# An antibody Fv against ribosomal protein uL24, swap by swap

The starting design is an antibody Fv modelled against uL24, a protein of the bacterial large ribosomal subunit. It sits on the target mainly through its heavy chain, with the light chain at the edge of the interface.

Target sequence: MKKIKIKKDDQVLVIAGKDKGKKGNVIRVITSKNQAVVEGVNISTRHIKARPGVSQTGIVKGESPIHISNLLLVDPETGKSGRAYKKKLEDGSKVRMVKSGRR

Starting design: VH: QVHLEESGGGLVKPGGSLRLSCVASGFTFSKYDMSWIRQAPGKGLEWLSYIFSTGYEISNADSMKGRFTISRDNARSSLYLQVHSLRVEDTAVYYCARNDDGDDYDNAWVDHWGQGTLVTVSS VL: QSALTQPPSASGTPGQRVTISCSGSSSNIGASYVHWYQQLPGTAPKLLIYSNNERPSGVPDRFSGSRSGTSASLAISGLRSEDEADYYCAAKDISRSVWVFGTGTKVTVL

Predicted starting complex, target first:
Amino acid sequence: MKKIKIKKDDQVLVIAGKDKGKKGNVIRVITSKNQAVVEGVNISTRHIKARPGVSQTGIVKGESPIHISNLLLVDPETGKSGRAYKKKLEDGSKVRMVKSGRR
Amino acid sequence: QVHLEESGGGLVKPGGSLRLSCVASGFTFSKYDMSWIRQAPGKGLEWLSYIFSTGYEISNADSMKGRFTISRDNARSSLYLQVHSLRVEDTAVYYCARNDDGDDYDNAWVDHWGQGTLVTVSS
Amino acid sequence: QSALTQPPSASGTPGQRVTISCSGSSSNIGASYVHWYQQLPGTAPKLLIYSNNERPSGVPDRFSGSRSGTSASLAISGLRSEDEADYYCAAKDISRSVWVFGTGTKVTVL
Repeated sequence: MKKIKIKKDDQVLVIAGKDKGKKGNVIRVITSKNQAVVEGVNISTRHIKARPGVSQTGIVKGESPIHISNLLLVDPETGKSGRAYKKKLEDGSKVRMVKSGRR
Repeated sequence: QVHLEESGGGLVKPGGSLRLSCVASGFTFSKYDMSWIRQAPGKGLEWLSYIFSTGYEISNADSMKGRFTISRDNARSSLYLQVHSLRVEDTAVYYCARNDDGDDYDNAWVDHWGQGTLVTVSS
Repeated sequence: QSALTQPPSASGTPGQRVTISCSGSSSNIGASYVHWYQQLPGTAPKLLIYSNNERPSGVPDRFSGSRSGTSASLAISGLRSEDEADYYCAAKDISRSVWVFGTGTKVTVL
């Protein structure tokens, strides 16, 4: 079973592509494809023409998935961005941490 | 309290079409993915279609491609299923379903179901 | 659309423990979380267990779930007459990008 270290509600930084430098909250994760959907990132537009049986027509905008290799986790406490890793606390629980550029 | 109310079922001849509707209340509809799921009489559950909260992405079961069109109107808190070219084997109760994906879309589940609307396809 | 395999029926007397198996493959149960739904006679299904072993609010702790390899199990301890229902497992099949349900198990309280 695949696992990725980016989770829903994480703040992430886009590090490549047209949205490089943007920050946004993860709306959802698609683990099987190593993708995430990030609020305000990779917005695409579709035109839906009127036709029988379609209840909504016109222009629909939405965030398209982006590969997690284009994302870094933003530490909510420090504001620094980096790769996520898990650190085991003394009580046996695990927390996600942000790996600084020095590590 | 989450409430999902389906309508639009009924008796139809083979080859006919129906538009099923589901009106949602008790939650912010635009924040939730939605599904249609059906159950033939005396049979098990079958997932038909899944639509993202924005309406942008849609996933359909292979058996339903080309005949089913899922859509949503977030302003009216409504989910729709247009079914064409109905066959006798499409006779089923059709459920409106609210999805929750927790941390991961690939692990989504249904956290609330409507009461269902019966579609009967008979010659 | 393929289905996950469940026994068609299971039974017990009040107070007994009943288990329901759910068999799948490496592309569904082996790759994604398993959820369970209860369907009382004449009603819509309702969520019973999600994410393998999590209970939503209002589901008593006598219902428990587990997942191992390509199989999952629902256990009902302290069986009661109101538990007489159909039970369905569900998971996503990652290789096919579809959600699949189990074949269903009718639980009878003797």

Every structure and binding effect described here is a prediction, and nothing has been measured. Residues are numbered sequentially along each chain, not by an antibody scheme.

Heavy-chain D33 forms a salt bridge with target R28, while heavy-chain F52 lies against the same arginine. In CDR-H2, heavy-chain Y56 rests on target S44, R46 and G62. In CDR-H3, heavy-chain D104, Y105 and D106 hydrogen-bond along target V29 to S32. Light-chain Y33 and I94 meet target M1 and S32, respectively, and the heavy-chain framework reaches target G53 and S55.

Each variant is made from, and compared with, the parent sequence, meaning the best design so far.

## Around target R28 and the neighboring contacts

With heavy-chain D33N and Y56N, predicted binding weakens. The variant has no reliable placement on the target, so only the old contacts can guide us. Heavy-chain N33 lacks the charge that pairs with target R28, and N56 lacks the ring that covers target S44, R46 and G62. Either loss could be responsible.

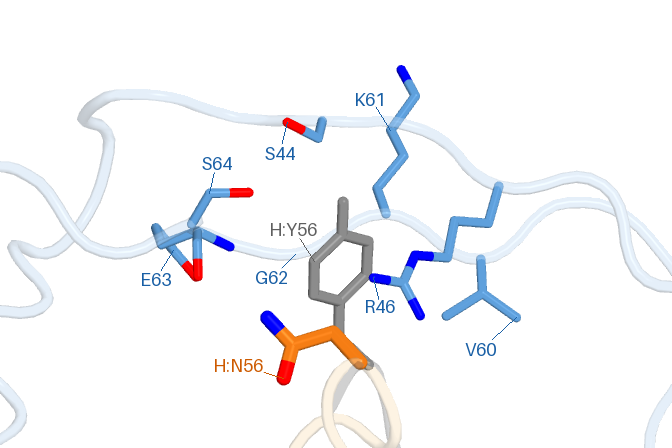
Heavy-chain Y56N is laid onto the parent's pose beside target S44, R46 and G62, with the old side chain gray, the new one orange and target residues blue. These views use one predicted model apiece and draw its polar contacts as dashes; the text goes by what most predictions agree on, which may be fewer bonds.

Heavy-chain N107L with light-chain I94N is predicted to be unfavorable for this target. In the parent sequence, heavy-chain N107 only grazes target M1, while light-chain I94 sits against target S32. Trading that isoleucine for a polar amide may cost some packing, but the new arrangement is too uncertain to tell.

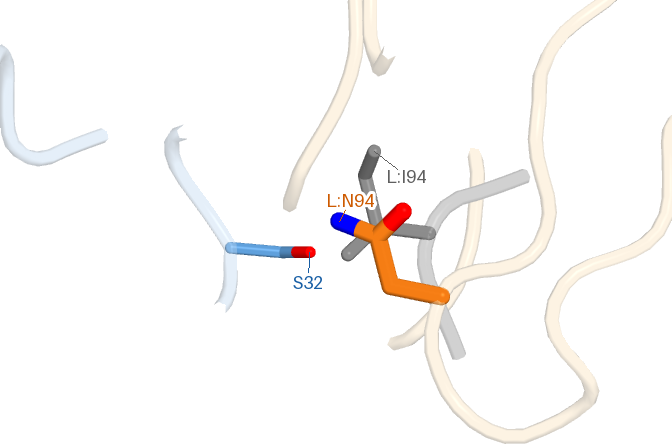
Light-chain I94N is shown with target S32.

The variant with heavy-chain Y50F, G102L and N107D plus light-chain A31D has lower predicted affinity than the parent sequence. The original residues touch the target only lightly, at its R28, K8 or M1, and no dependable pose emerges afterward. The contacts do not explain this loss.

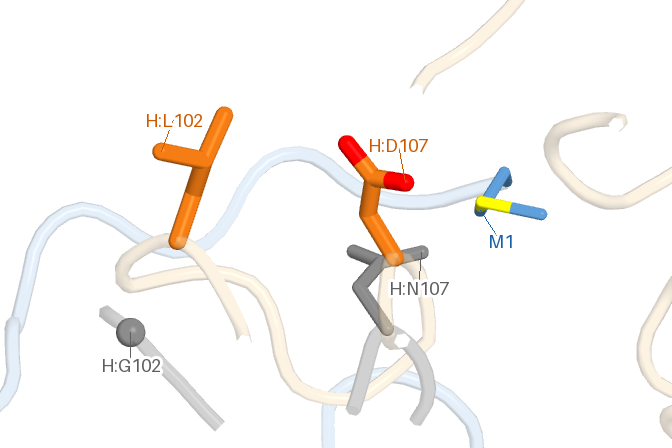
Heavy-chain G102L and N107D are shown with target M1.

With heavy-chain F52R and light-chain S32K, modelled binding weakens, and the Fv's position becomes uncertain. The first swap replaces a ring lying against target R28 with a positive charge that could repel it. The second adds another positive charge where the light chain brushes target M1, and may share the blame.

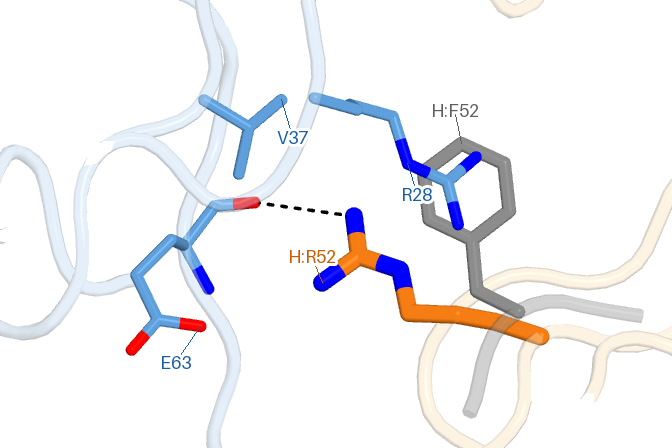
Heavy-chain F52R is shown with target R28, V37 and E63.

Heavy-chain D106P, on its own, is computed to be unfavorable. The aspartate hydrogen-bonds to the backbone of target T31 and S32 and to the S32 side chain. Proline's side chain cannot make such bonds, and it also constrains the loop. Both effects are plausible causes, though there is no trustworthy new pose to inspect.

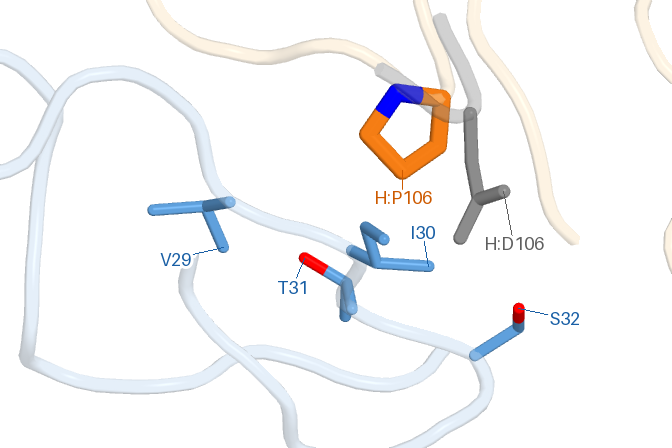
Heavy-chain D106P is laid onto the parent's pose beside target V29, I30, T31 and S32.

## The target R46 patch and the light-chain loops

The variant with heavy-chain Y56F and D103N plus light-chain A31G and S97D has higher predicted affinity than the parent sequence. Heavy-chain F56 gives up the tyrosine's hydrogen bonds to target R46 and S64, but extends its packing to target V60, K61 and E63. Heavy-chain N103 lies against target K7 and bonds to the backbone of target K8, both of which the aspartate only skims.

Nearby, heavy-chain D104 gains packing on target T31, while heavy-chain D106 loses its bond to that residue's backbone. Neither light-chain position changes its contacts. Broader packing may explain the gain, but no single swap can claim it. All four carry forward.

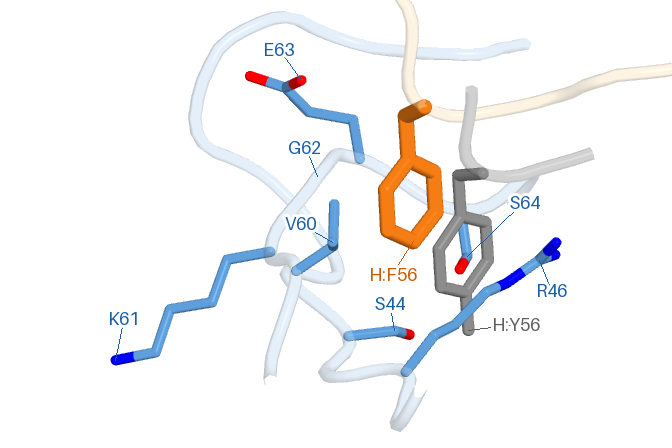
Heavy-chain Y56F is shown with target S44, R46 and V60 through S64.

With heavy-chain F56D, predicted binding weakens sharply, and no clear pose remains. The phenylalanine spreads across target S44, R46 and V60 to E63. An acid might seem a natural partner for the arginine and lysine there, but this single swap suggests that a broad, flat packing surface matters more.

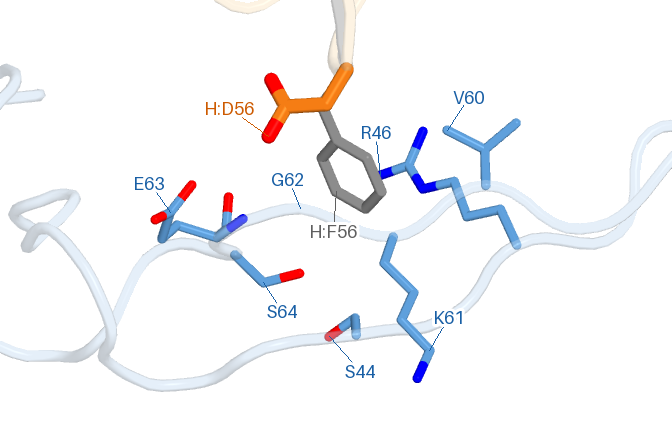
Heavy-chain F56D is laid onto the parent's pose beside target S44, R46 and V60 through S64.

The combination of heavy-chain Y50F, F52N and D104Y with light-chain Y33F is predicted to be strongly unfavorable. It removes the heavy-chain F52 ring from target R28 and puts a bulky aromatic where heavy-chain D104 bonds to target T31. These seem likelier causes than the two lost tyrosine hydroxyls, but the effects cannot be separated and the new contacts are unresolved.

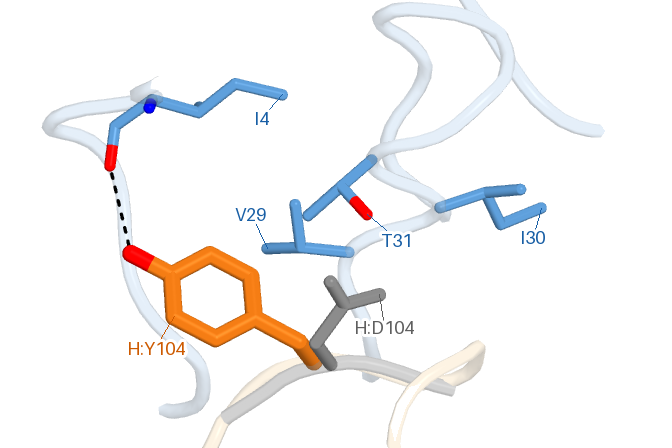
Heavy-chain D104Y is shown with target I4, V29, I30 and T31.

The variant with light-chain G31A and W99G gains predicted affinity over the parent sequence. Light-chain position 31, back to its original alanine, still just grazes target M1, and light-chain position 99 has no lasting target contact before or after.

The contact changes appear in the heavy chain instead. Its S53, F56 and D101 gain hydrogen bonds to target R28, R46 and K8, respectively, while its N103 and D104 lose some contacts with target K8 and T31. Removing a large tryptophan may let the loops settle differently, although neither swap is tested alone. Both join the parent sequence.

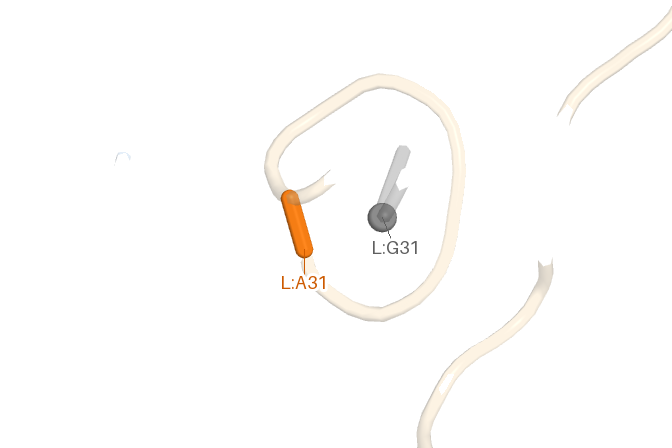
Light-chain G31A is shown with no target residue close enough to be drawn.

## Along CDR-H2

With heavy-chain S53K and F56Y, computed binding weakens greatly, leaving no convincing pose. Heavy-chain S53 hydrogen-bonds to target R28 in the parent sequence, so lysine could both break that bond and bring like charges together. The restored tyrosine beside target R46 may also contribute.

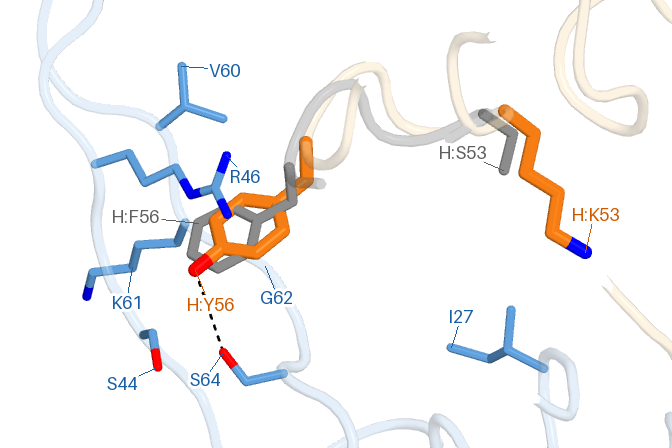
Heavy-chain F56Y and S53K are shown with target residues including I27, S44, R46 and G62.

Heavy-chain D33Q and F56S, together with light-chain Y33V and I94N, are expected to be very unfavorable. The heavy chain loses a charge paired with target R28 and the ring on target R46, K61 and G62. The light chain changes the side chains that rest on target M1 and S32. Disturbing so many contacts at once probably explains why the Fv cannot be placed with confidence.

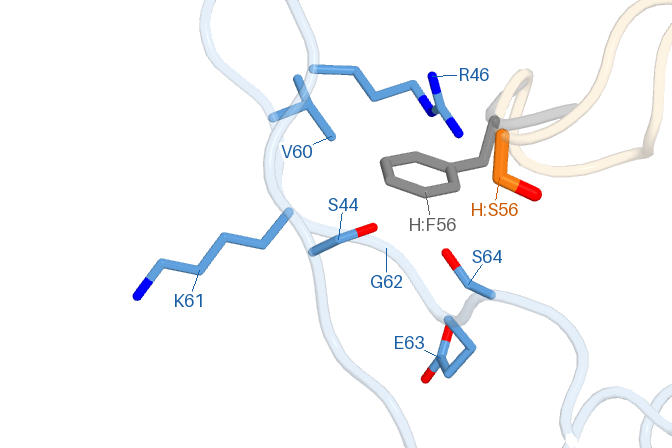
Heavy-chain F56S is laid onto the parent's pose beside target S44, R46 and V60 through S64.

The variant with heavy-chain F56Y, E57M and N103Y plus light-chain A31G roughly matches the parent sequence in predicted affinity. Heavy-chain Y56 keeps a ring on target R46 and bonds to target S64. Heavy-chain M57 trades a salt bridge with target R46 for packing on target P65. Heavy-chain Y103 keeps the packing on target K8 and R28 and the backbone pairing with target V29, but drops a bond to target I27.

Light-chain G31 loses its faint contact, while the heavy-chain framework gains packing on target G53 and S55. Gains and losses may cancel, and the parent sequence stays. Since tyrosine is tolerated here, heavy-chain S53K looks the likelier culprit in the earlier pair.

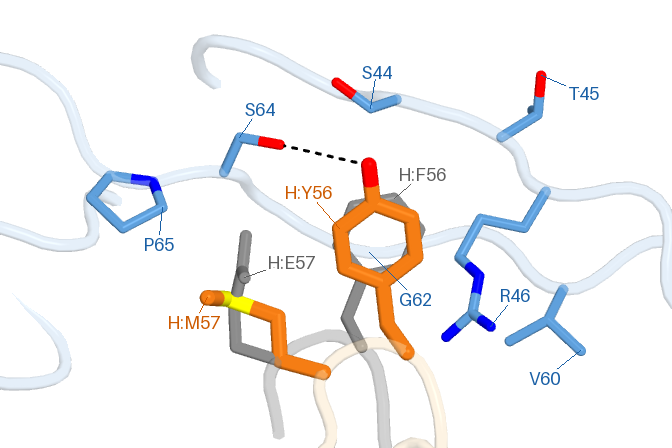
Heavy-chain F56Y and E57M are shown with target residues including S44, R46, S64 and P65.

With heavy-chain G55I and F56P plus light-chain A31P and S32A, predicted binding weakens. The pose shifts, and heavy-chain P56 merely brushes target I48 instead of covering the R46 patch. Heavy-chain I55 holds no steady contact, and both light-chain positions still skim target M1. Proline has neither an aromatic ring nor a backbone NH, which may be why the packing and backbone bond at target R46 disappear.

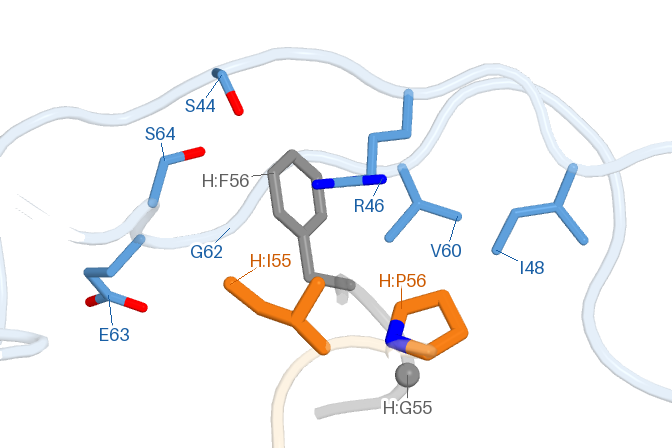
Heavy-chain F56P and G55I are shown with target residues including S44, R46, I48 and G62.

## CDR-H3 beside target K7, K8 and R28

Heavy-chain N103D, alone, is predicted to be strongly favorable. The restored aspartate keeps the backbone pairing with target V29 and the packing on target K8. It leaves target I27 and R28, lying instead against target K7 and bonding to the K8 backbone. A negative charge beside two lysines is a plausible advantage, even though no salt bridge is modelled.

Elsewhere, heavy-chain Y50 replaces heavy-chain S53 as a hydrogen-bond partner of target R28. Heavy-chain F52 gains packing on target I30 and V37, and heavy-chain D104 loses packing on target V29. The swap carries forward, and it suggests that the earlier variant containing heavy-chain D103N may have advanced despite that change.

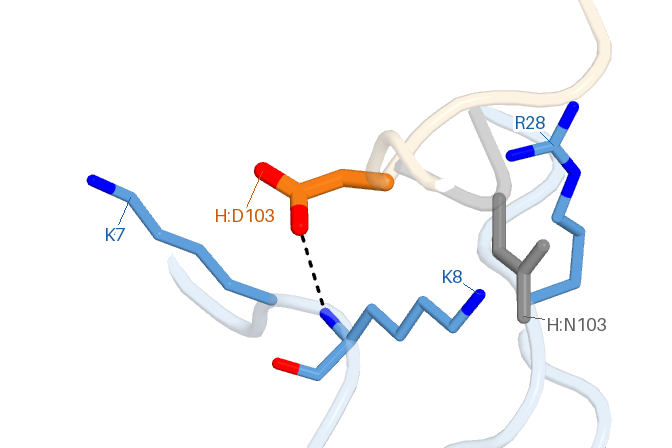
Heavy-chain N103D is shown with target K7, K8 and R28, with the old binder laid onto the new pose.

The variant with heavy-chain D103R and D106N falls far below the parent sequence in predicted affinity. Heavy-chain R103 retains the pairing with target V29 but loses target K7 and the bond to the K8 backbone. Heavy-chain N106 still bonds to target T31 and S32, while heavy-chain Y50 and F52 lose their newly gained contacts. Charge is a likely factor, since two acids vanish and an arginine arrives beside the target's lysines.

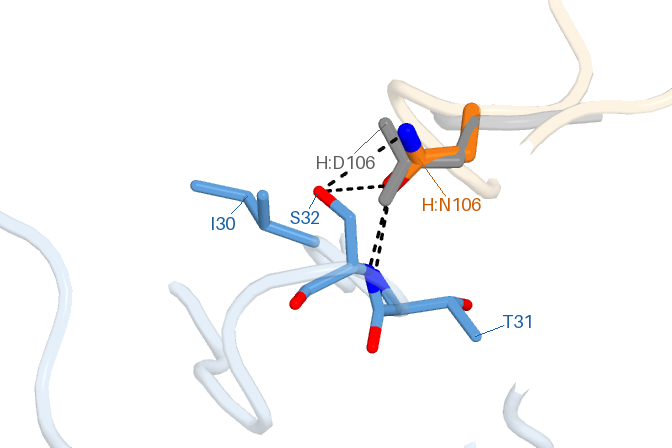
Heavy-chain D106N is shown with target I30, T31 and S32.

With heavy-chain D100K, D101E, D103E and D106S, modelled binding weakens markedly, and the pose is unresolved. Heavy-chain D100 forms a salt bridge with target R28 in the parent sequence, so lysine could turn attraction into repulsion. The glutamates keep their charge but may be too long for the fit around target K8, and serine may not reproduce the bonds to target T31 and S32.

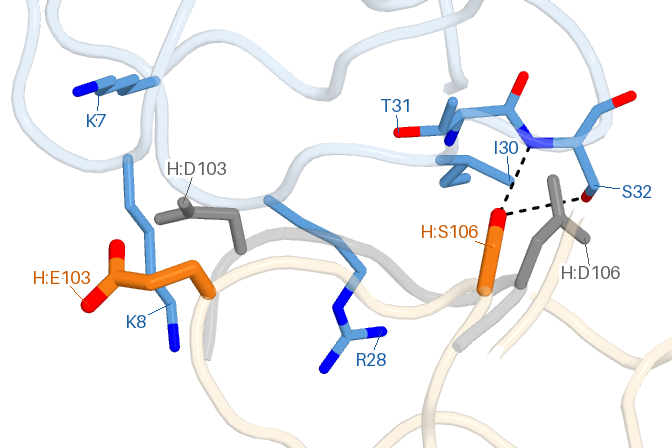
Heavy-chain D106S and D103E are shown with target K7, K8, R28 and I30 through S32.

Heavy-chain G102T with light-chain S32N is computed to be highly unfavorable. Heavy-chain G102 bonds to target R28 through its backbone, whereas light-chain S32 hardly reaches target M1. Glycine permits backbone angles that branched threonine resists, so loop distortion is a reasonable guess, with no reliable pose to confirm it.

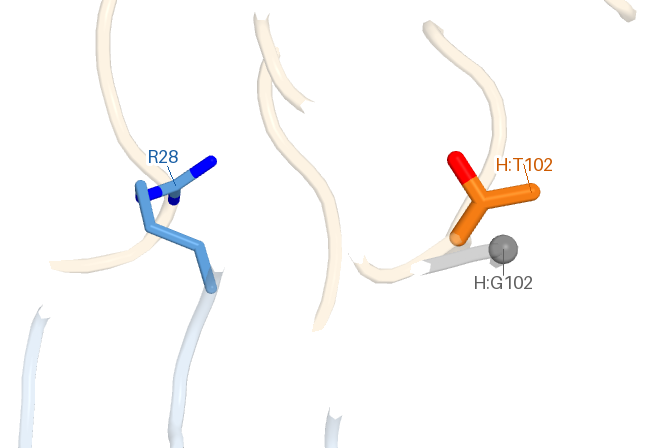
Heavy-chain G102T is shown with target R28.

The variant with heavy-chain S53M, F56K, D100P and D103S has much lower predicted affinity than the parent sequence, and no well-defined pose. Heavy-chain S53 only grazes target I27, but the other swaps hit close contacts. Lysine replaces the ring beside target R46 and K61, proline removes a salt bridge to target R28, and serine removes the charge near target K7 and K8. Any of these could hurt.

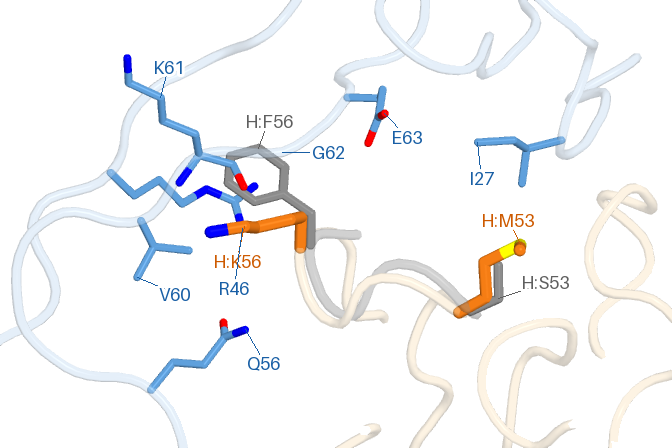
Heavy-chain F56K and S53M are laid onto the parent's pose beside target residues including I27, R46, K61 and G62.

## The whole interface

The best design overall is the one produced by heavy-chain N103D: VH: QVHLEESGGGLVKPGGSLRLSCVASGFTFSKYDMSWIRQAPGKGLEWLSYIFSTGFEISNADSMKGRFTISRDNARSSLYLQVHSLRVEDTAVYYCARNDDGDDYDNAWVDHWGQGTLVTVSS VL: QSALTQPPSASGTPGQRVTISCSGSSSNIGASYVHWYQQLPGTAPKLLIYSNNERPSGVPDRFSGSRSGTSASLAISGLRSEDEADYYCAAKDISRDVGVFGTGTKVTVL

It is predicted to bind far better than the starting design, with moderate confidence in the modelled interface. Because two swaps are reversed along the way, it differs from the start only by heavy-chain Y56F and light-chain S97D and W99G. None of these is tested alone, and neither light-chain position makes steady contact with the target, so any contribution from those two is probably indirect.

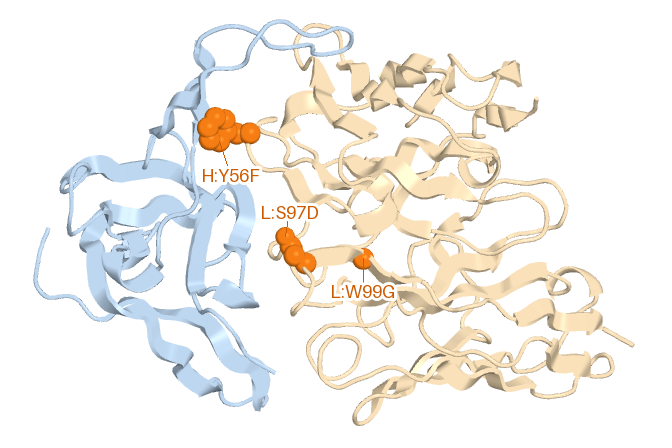
The whole final complex is shown with the target pale blue, the binder pale orange and the side chains that differ from the start as orange spheres.

The predictions favor a binder that meets this target's basic side chains with acids and aromatic rings. Target R28 is the hub, with salt bridges from heavy-chain D33 and D100, a hydrogen bond from heavy-chain Y50 and packing from heavy-chain F52. CDR-H3 adds backbone bonds to target K8, R28 and V29, which argues for preserving its shape, including heavy-chain G102.

Single swaps give the clearest preferences, all on the heavy chain. Position 56 favors an aromatic ring over the target R46 patch, with phenylalanine retained and tyrosine tolerated in one combination. Position 103 favors aspartate beside target K7 and K8, and position 106 favors aspartate over proline beside target T31 and S32. The predictions argue against new positive charges near the target's arginines and lysines, small or charged residues at heavy-chain position 56, and prolines in the contacting stretches of CDR-H2 and CDR-H3.